Side-chain changes in a nanobody modelled against an XRE-family transcriptional regulator

The surface covered by the nanobody lay on an XRE-family transcriptional regulator from Gammaproteobacteria. It ran from a pair of strands, along a helix bearing both charged and hydrophobic side chains, to a basic loop. All structures and outcomes were computed rather than measured, so every statement about binding is a prediction drawn from a modelled interface.

The target sequence, possibly one domain of the protein, was: MIRFRLKELIVEKEFREQRKITLLEIAEKTGVNRSSLSKMQNPANRHSTTTQAIDSLCRYFRCQVGDLMVYIDDDQIELFNERDDE

The starting nanobody was: EVQLQASGGGFVQPGGSLRLSCAASGYIFDVAMIGWFRQAPGKEREFVSAIFLGSSGSTYYADSVKGRFTISRDNSKNTVYLQMNSLRAEDTATYYCAPIYSYDYKTGKGGYDYWGQGTQVTVSS

Structure prediction before any mutation:
């Protein structure tokens, strides 16, 4: 599945700039609506987006597509979702 | 969920050097940064250094360690290192590596889970 790393990019930007980075600011600067940004932060949504939105986000965060999105093998997803029961 | 194992602590003389390792395994895709933290007896745990896991590999340091410590990452071994040079008695602490999932800009502290027992660094003559 495709997982967005938007939350992780926000955390690093907040750390670097020592300020809050809000979805409102991102939406205003990128043209990507807040609902889409919110959905990207939860992998369970399996959010679909455009290459135009990806372009705008990479420009805003000054990152590569691979920093914004990753492909995760289904086996890796199962390991993440499993509780530690041993 | 990510699992981190810190190692490489020991006894060194003032002015000496030591290299800590933080081996990562498991699910890393929800981790923004990996950080080093330390806690001396009777003190609160404090931030030492962090490295961003994205392609920029940006590094961050507490003022008390700038110029003496260097954080780095070996992607082929999925390991983060902390090279500690010019060690001082005040660097004596248990060092922990931890995943950084969030950051509170008002307090300058990250939201993170501490993993494992850490590794002891003792700087004494």
């Amino acid at each position: 599945m495709i997982r967005f790393r938007l939350k992780e990019l926000i955390v690093e930007k907040e750390f670097r700039e020592q300020r809050k980075i809000t979805l409102l600011e991102i939406a205003e600067k990128t043209g990507v609506n807040r609902s889409s940004l919110s959905k990207m932060q939860n992998p369970a949504n399996r959010h679909s987006t455009t290459t135009q939105a990806i372009d705008s986000l990479c420009r805003y965060f000054r990152c590569q597509v691979g920093d914004l999105m990753v492909y995760i093998d289904d086996d890796q997803i199962e390991l993440f979702n499993e509780r530690d029961d041993e | 969920e990510v699992q981190l194992q810190a190692s490489g602590g020991g006894f060194v003389q003032p002015g000496g050097s030591l290299r800590l390792s933080c081996a990562a395994s498991g699910y890393i895709f929800d981790v923004a940064m990996i950080g080093w933290f330390r806690q001396a007896p009777g003190k609160e745990r404090e931030f030492v250094s962090a490295i961003f896991l994205g392609s920029s590999g940006s590094t961050y340091y507490a003022d008390s360690v700038k110029g003496r410590f260097t954080i780095s990452r070996d992607n082929s071994k999925n390991t983060v290192y902390l090279q500690m040079n010019s060690l001082r008695a005040e660097d004596t602490a248990t060092y922990y590596c931890a995943p950084i999932y969030s950051y509170d800009y008002k307090t300058g502290k990250g939201g993170y889970d501490y993993w494992g027992q850490g590794t002891q660094v003792t700087v004494s003559s």

Residues were numbered sequentially along each chain, without an antibody numbering scheme. The nanobody's CDR1 lay against target Arg3, Arg5, Val70, Ile72 and Phe80 and reached the helix at Glu8 and Val11. CDR2 met target Leu9, Glu12 and Asp67, framework residues covered Phe15 and Arg16, and CDR3 extended from Glu14 to Lys20. Each mutation was made in the nanobody and judged against the parent, the best design up to that point.

Mutating tyrosine 105 to leucine in CDR3 left predicted binding about the same. The tyrosine had rested against target Arg19 and Lys20, whereas the leucine kept only Lys20. The contact with Arg19 therefore seemed to contribute little.

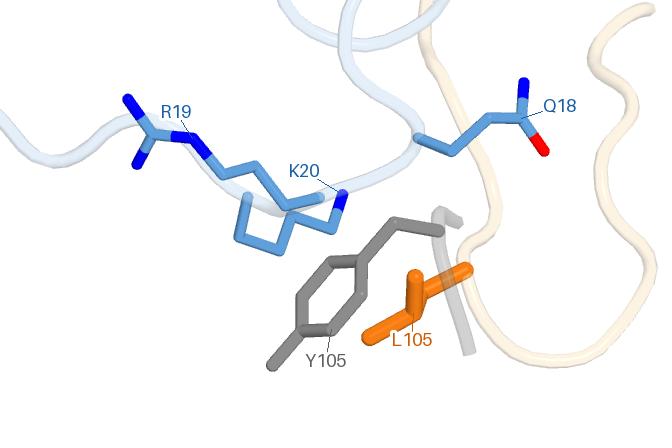
Tyrosine 105 to leucine beside target Gln18, Arg19 and Lys20, with the old side chain in gray, the new one in orange and target residues in blue. In every panel, a dashed line is a polar contact in that particular model; some don't hold up in repeat predictions, and the text doesn't count them.

With alanine 32 changed to aspartate in CDR1, computed binding fell sharply. The alanine had fitted against Glu8 and Val11 on the target helix, and the mutant could not be placed on the target with confidence. A larger, negatively charged group was probably ill suited to a spot between another carboxylate and a hydrophobic side chain.

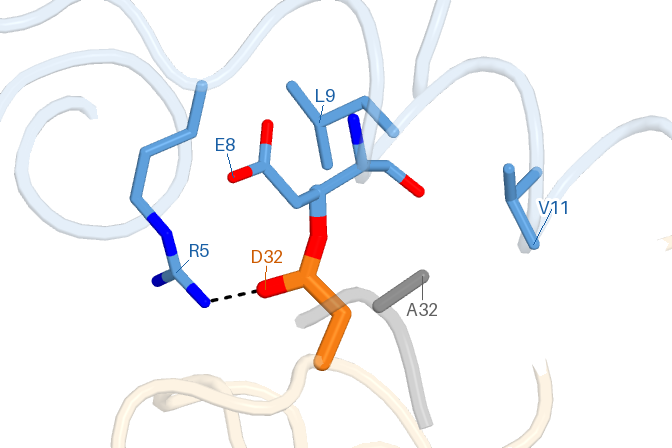
Alanine 32 to aspartate, with target Arg5, Glu8, Leu9 and Val11.

The mutation of phenylalanine 29 to isoleucine, also in CDR1, made no appreciable difference to the modelled interaction. Both side chains lay against target Val70 and Ile72 and both residues formed a backbone hydrogen bond to Arg5, although the one to Arg3 gave way to simple packing. Nanobody Asp30 gained a salt bridge to Arg3 but came near the like charge of Glu8, Ser58 gained a hydrogen bond to Glu12, and Tyr27 left Ile72. The hydrophobic patch apparently accepted a branched aliphatic group in place of the ring.

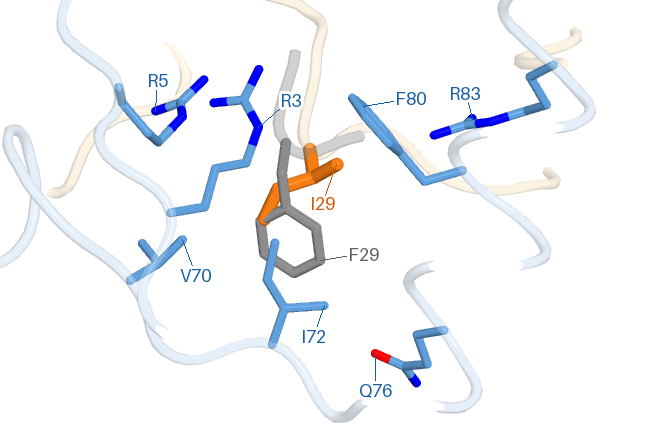
Phenylalanine 29 to isoleucine among target Arg3, Arg5, Val70, Ile72, Gln76, Phe80 and Arg83.

Changing serine 55 to arginine in CDR2 weakened predicted binding. The serine had bonded to target Asp67 through both its backbone and its side chain. The arginine kept the backbone bond and leaned on Gly66, but formed no salt bridge with the aspartate. In CDR1, Phe29 and Val31 lost backbone bonds to target Arg3 and Arg5, respectively. A short hydroxyl side chain seemed to fit here better than a long one of complementary charge.

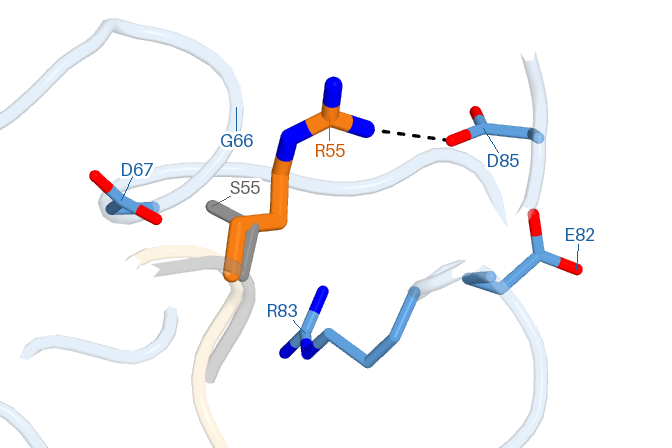
Serine 55 to arginine, with the old binder laid onto the new pose, near target Gly66, Asp67, Glu82, Arg83 and Asp85.

The modelled interaction became much weaker when phenylalanine 52 was mutated to leucine in CDR2. The ring had covered target Leu9 and Glu12, while the leucine mutant had no reliable bound arrangement. This left no new contacts to explain why a fairly conservative exchange cost so much.

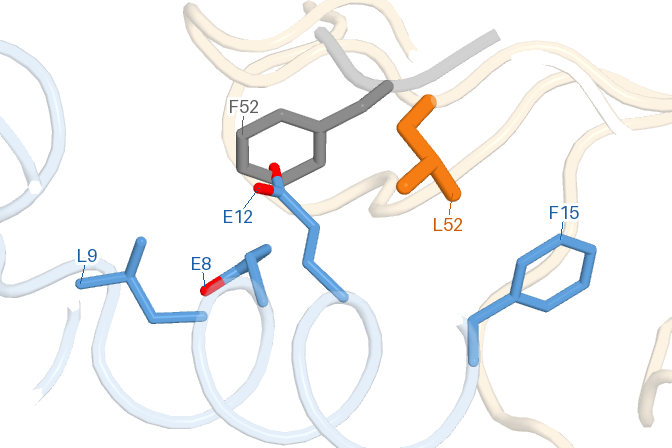
Phenylalanine 52 to leucine, with target Glu8, Leu9, Glu12 and Phe15.

Computed binding held steady on mutation of tyrosine 101 to methionine in CDR3. The tyrosine had only grazed target Val11, and the methionine brushed Val11 and Lys7. Neither engaged the target closely, which probably accounted for the tolerance.

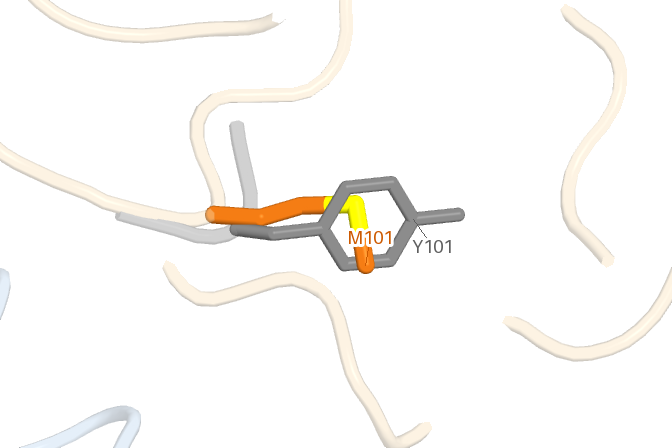
Tyrosine 101 to methionine, with no target residue close enough to be drawn.

Mutating tyrosine 105 to threonine gave predicted binding similar to the parent's. The short side chain gave up the packing on target Arg19 and only just reached Lys20, while nanobody Tyr103 gained a backbone hydrogen bond to Lys20. As with leucine, a ring appeared dispensable at this position.

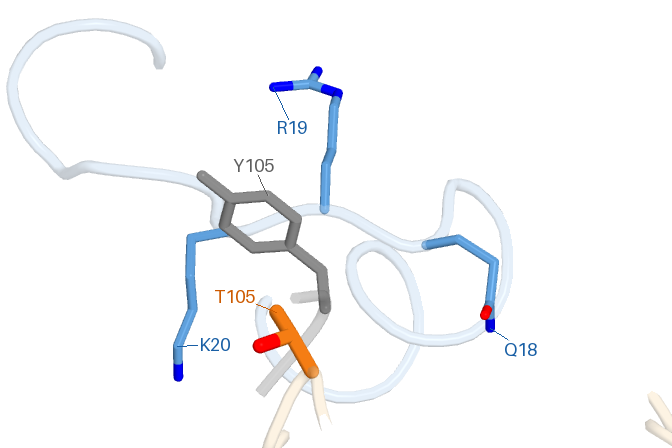
Tyrosine 105 to threonine beside target Gln18, Arg19 and Lys20.

When phenylalanine 29 was changed to tyrosine, computed binding went up. The tyrosine preserved the backbone bonds to target Arg3 and Arg5 and the packing on Val70 and Ile72, and it also reached Phe80. The added hydroxyl made no identified hydrogen bond, so fuller coverage of the hydrophobic patch was the likelier source of the gain. This mutant became the parent.

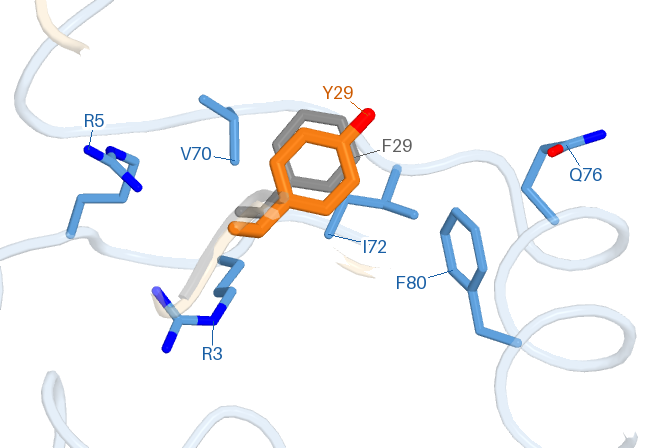
Phenylalanine 29 to tyrosine among target Arg3, Arg5, Val70, Ile72, Gln76 and Phe80.

Mutation of the new tyrosine 29 to arginine made predicted binding far weaker. The backbone bonds and hydrophobic packing were replaced by glancing contacts with target Arg3, Arg5, Glu8 and Phe80. Nanobody Tyr27 also lost its hydrogen bond to Arg3 and its contacts with Ile72 and Phe80. A positive charge was presumably unwelcome on a hydrophobic patch flanked by arginines.

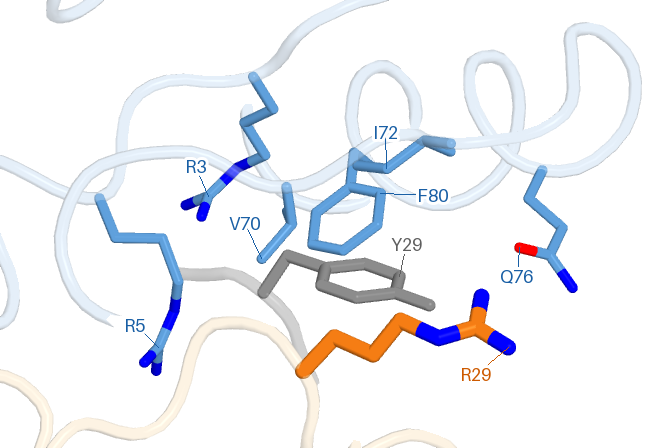
Tyrosine 29 to arginine among target Arg3, Arg5, Val70, Ile72, Gln76 and Phe80.

Changing aspartate 30 to histidine in CDR1 lowered computed binding. In the parent, the aspartate made only light contact with target Arg3, Arg5 and Glu8, and the histidine remained at the fringe of Arg3 and Glu8. Nanobody Tyr27 moved onto target Gln76, losing its bond to Arg3 and its packing on Ile72. Either this rearrangement or the removal of a negative charge near the arginines could have been responsible.

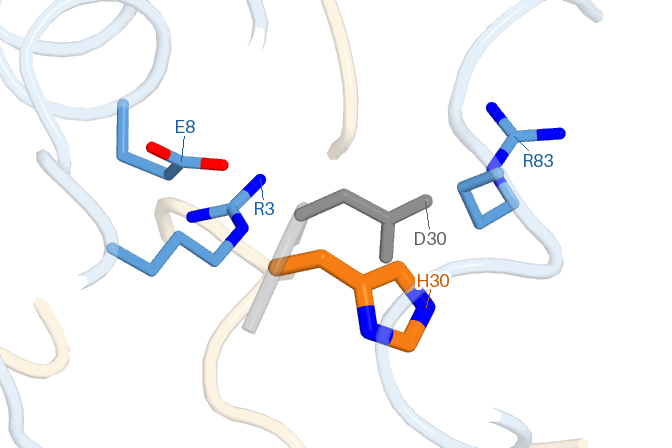
Aspartate 30 to histidine, with target Arg3, Glu8 and Arg83.

The mutation of aspartate 30 to serine gave a weaker modelled interaction. The serine stayed loosely beside target Arg3 and Glu8, no longer reaching Arg5, and the other contacts were unchanged. The direct contacts explained little, but the result suggested that the aspartate's charge helped even without a steady salt bridge.

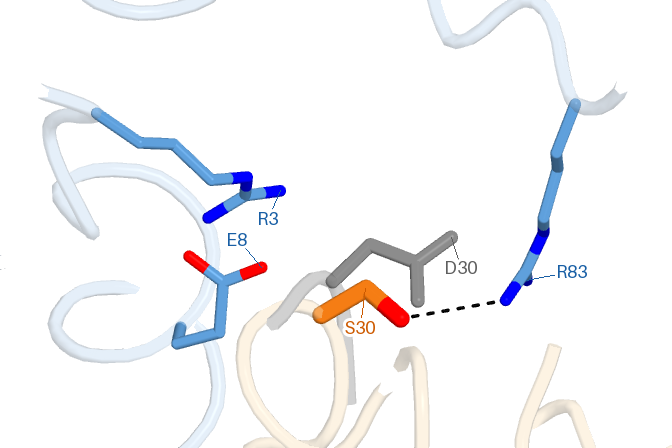
Aspartate 30 to serine, with target Arg3, Glu8 and Arg83.

Predicted binding declined with phenylalanine 52 mutated to tyrosine. The ring still lay on target Glu12 but no longer on Leu9, and its hydroxyl found no hydrogen-bonding partner. A polar group may have been partly buried without compensation, though the contacts did not establish this.

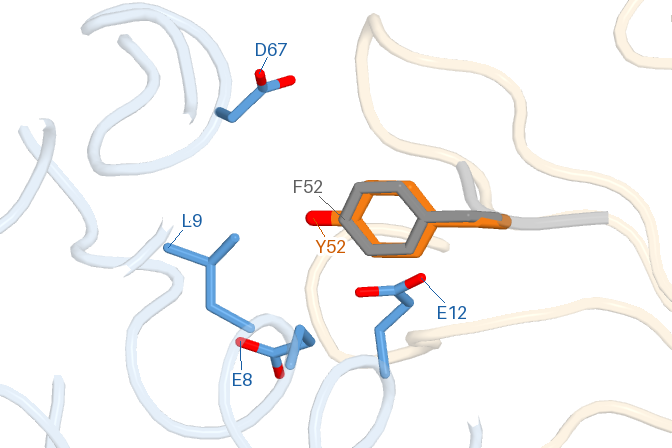
Phenylalanine 52 to tyrosine, with target Glu8, Leu9, Glu12 and Asp67.

On mutation of aspartate 30 to isoleucine, computed binding went down. Where the aspartate had made only loose contacts, the isoleucine packed against target Phe80 and formed a backbone hydrogen bond to Arg83. Nanobody Tyr27 picked up target Leu79, but both Tyr27 and Tyr29 lost their bonds to Arg3. Histidine, serine and isoleucine differed widely yet all lacked the negative charge, which supported an electrostatic role for Asp30.

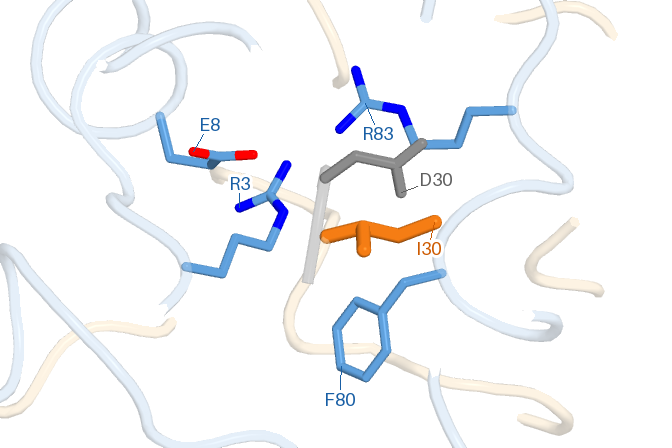
Aspartate 30 to isoleucine, with target Arg3, Glu8, Phe80 and Arg83.

Mutating tyrosine 105 to aspartate weakened the modelled interaction. In this parent the tyrosine lay along target Gln18, Arg19 and Lys20, whereas the aspartate made no lasting contact despite the basic residues in that loop. Nanobody Tyr103 gained packing on Lys20 but lost its hydrogen bond to Gln18, and Tyr27 lost its bond to Arg3. Since leucine and threonine had been tolerated in the earlier parent, the cost probably came from the unpaired carboxylate or these lost bonds more than from removing the ring.

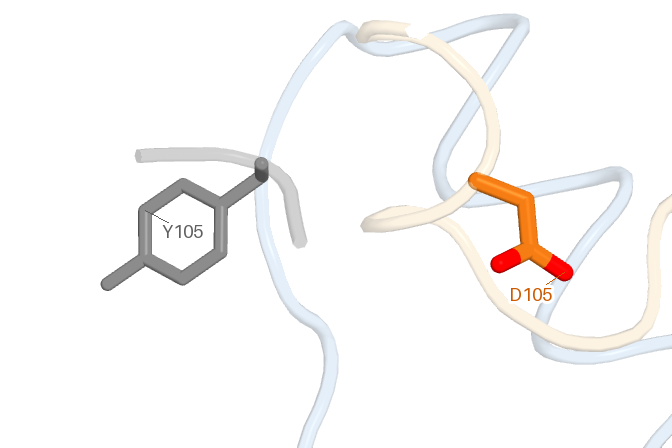
Tyrosine 105 to aspartate, with the old binder laid onto the new pose and no target residue close enough to be drawn.

The change of phenylalanine 52 to proline left computed binding essentially where it was. Proline retained the contact with target Glu12 and gave up Leu9. Losing Leu9 was thus not sufficient to account for the tyrosine result, and the contacts did not reveal why proline was tolerated when leucine was not.

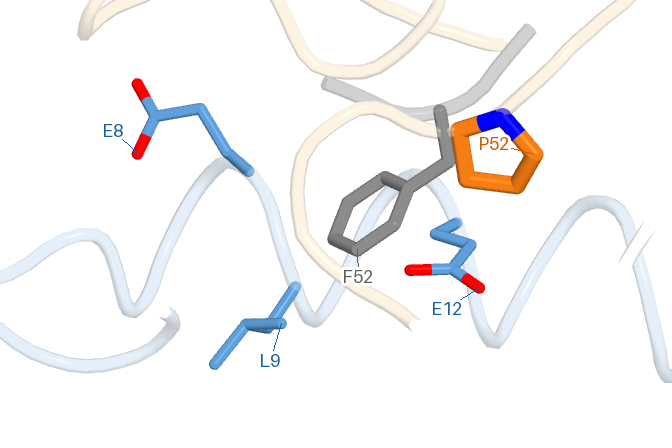
Phenylalanine 52 to proline, with target Glu8, Leu9 and Glu12.

With phenylalanine 52 mutated to arginine, predicted binding was stronger. The arginine left target Leu9 but packed against both Glu12 and Asp67 and formed salt bridges with each, which apparently outweighed its proximity to the positive Arg16. Nanobody Leu53 gained a backbone bond to target Arg5, and Ser55 added packing on Gly66 and a bond to the backbone of Asp67, although Tyr27 left Ile72. Unlike at position 55, an arginine here was placed to pair with the target's carboxylates. This mutant, which retained Tyr29, became the parent.

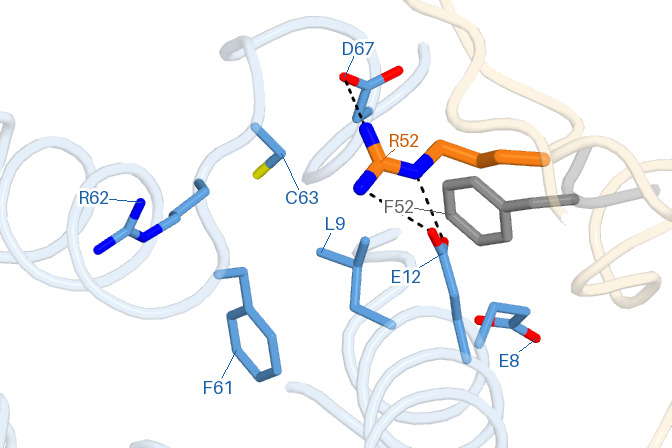
Phenylalanine 52 to arginine among target Glu8, Leu9, Glu12, Phe61, Arg62, Cys63 and Asp67.

Changing tyrosine 103 to glutamate in CDR3 made the modelled interaction much weaker. The tyrosine had packed against target Glu14, Phe15 and Gln18 and hydrogen-bonded to Gln18, while the glutamate held no stable contact. The nanobody shifted on the target, and its Tyr105 came away from Gln18, Arg19 and Lys20. Tyr103 probably anchored this end of the interface, where a carboxylate would both forfeit the aromatic packing and be repelled by Glu14.

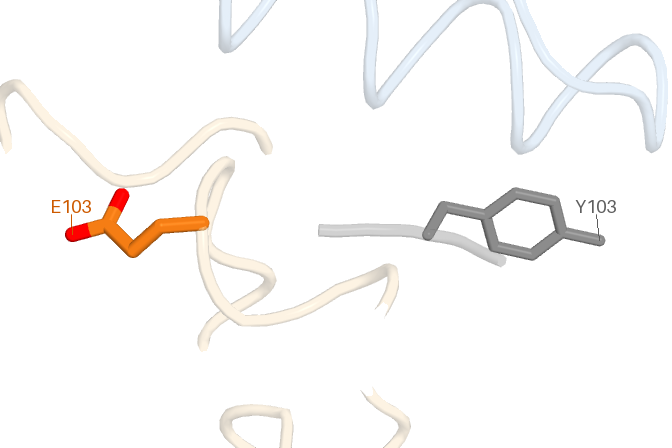
Tyrosine 103 to glutamate, with the old binder laid onto the new pose and no target residue close enough to be drawn.

The best design overall carried two mutations, phenylalanine 29 to tyrosine and phenylalanine 52 to arginine. Its predicted binding was far stronger than that of the starting nanobody, and its interface was modelled with confidence. In this complex target Phe80 was covered by nanobody Tyr27 and no longer by Tyr29, so the explanation for the gain at position 29 remained tentative.

Its sequence was: EVQLQASGGGFVQPGGSLRLSCAASGYIYDVAMIGWFRQAPGKEREFVSAIRLGSSGSTYYADSVKGRFTISRDNSKNTVYLQMNSLRAEDTATYYCAPIYSYDYKTGKGGYDYWGQGTQVTVSS

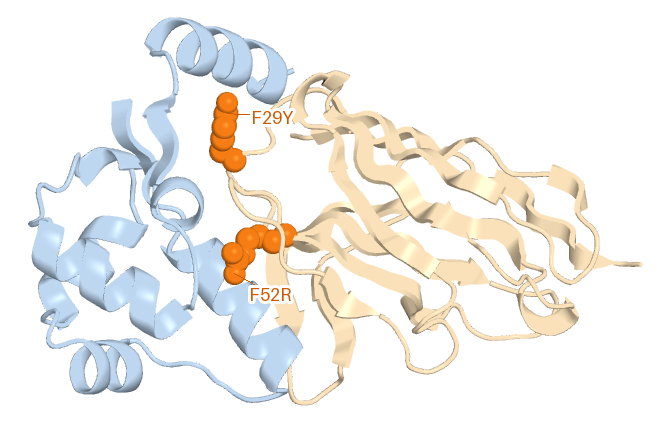
The whole final complex, with the target in pale blue, the nanobody in pale orange and the side chains that differ from the start as orange spheres.

Taken together, the predictions favored a binder that held three parts of this target. At the strands, they favored tyrosine at nanobody position 29 over target Val70 and Ile72, backbone hydrogen bonds to Arg3 and Arg5, and aspartate at position 30 near those arginines. At the acidic pair Glu12 and Asp67, they favored arginine at position 52 to bridge the two, with a small serine at 55 bonding to Asp67. Along the helix, they favored keeping alanine at 32 against Glu8 and Val11, and tyrosine at 103 against Glu14, Phe15 and Gln18. Nanobody Met33, Phe47 and Tyr60 also covered the helix but were not varied, while positions 101 and 105 tolerated the uncharged replacements tried. The changes to avoid, on these predictions, were acidic side chains at 32, 103 and 105, arginine at 29 or 55, leucine or tyrosine at 52, and loss of the negative charge at 30.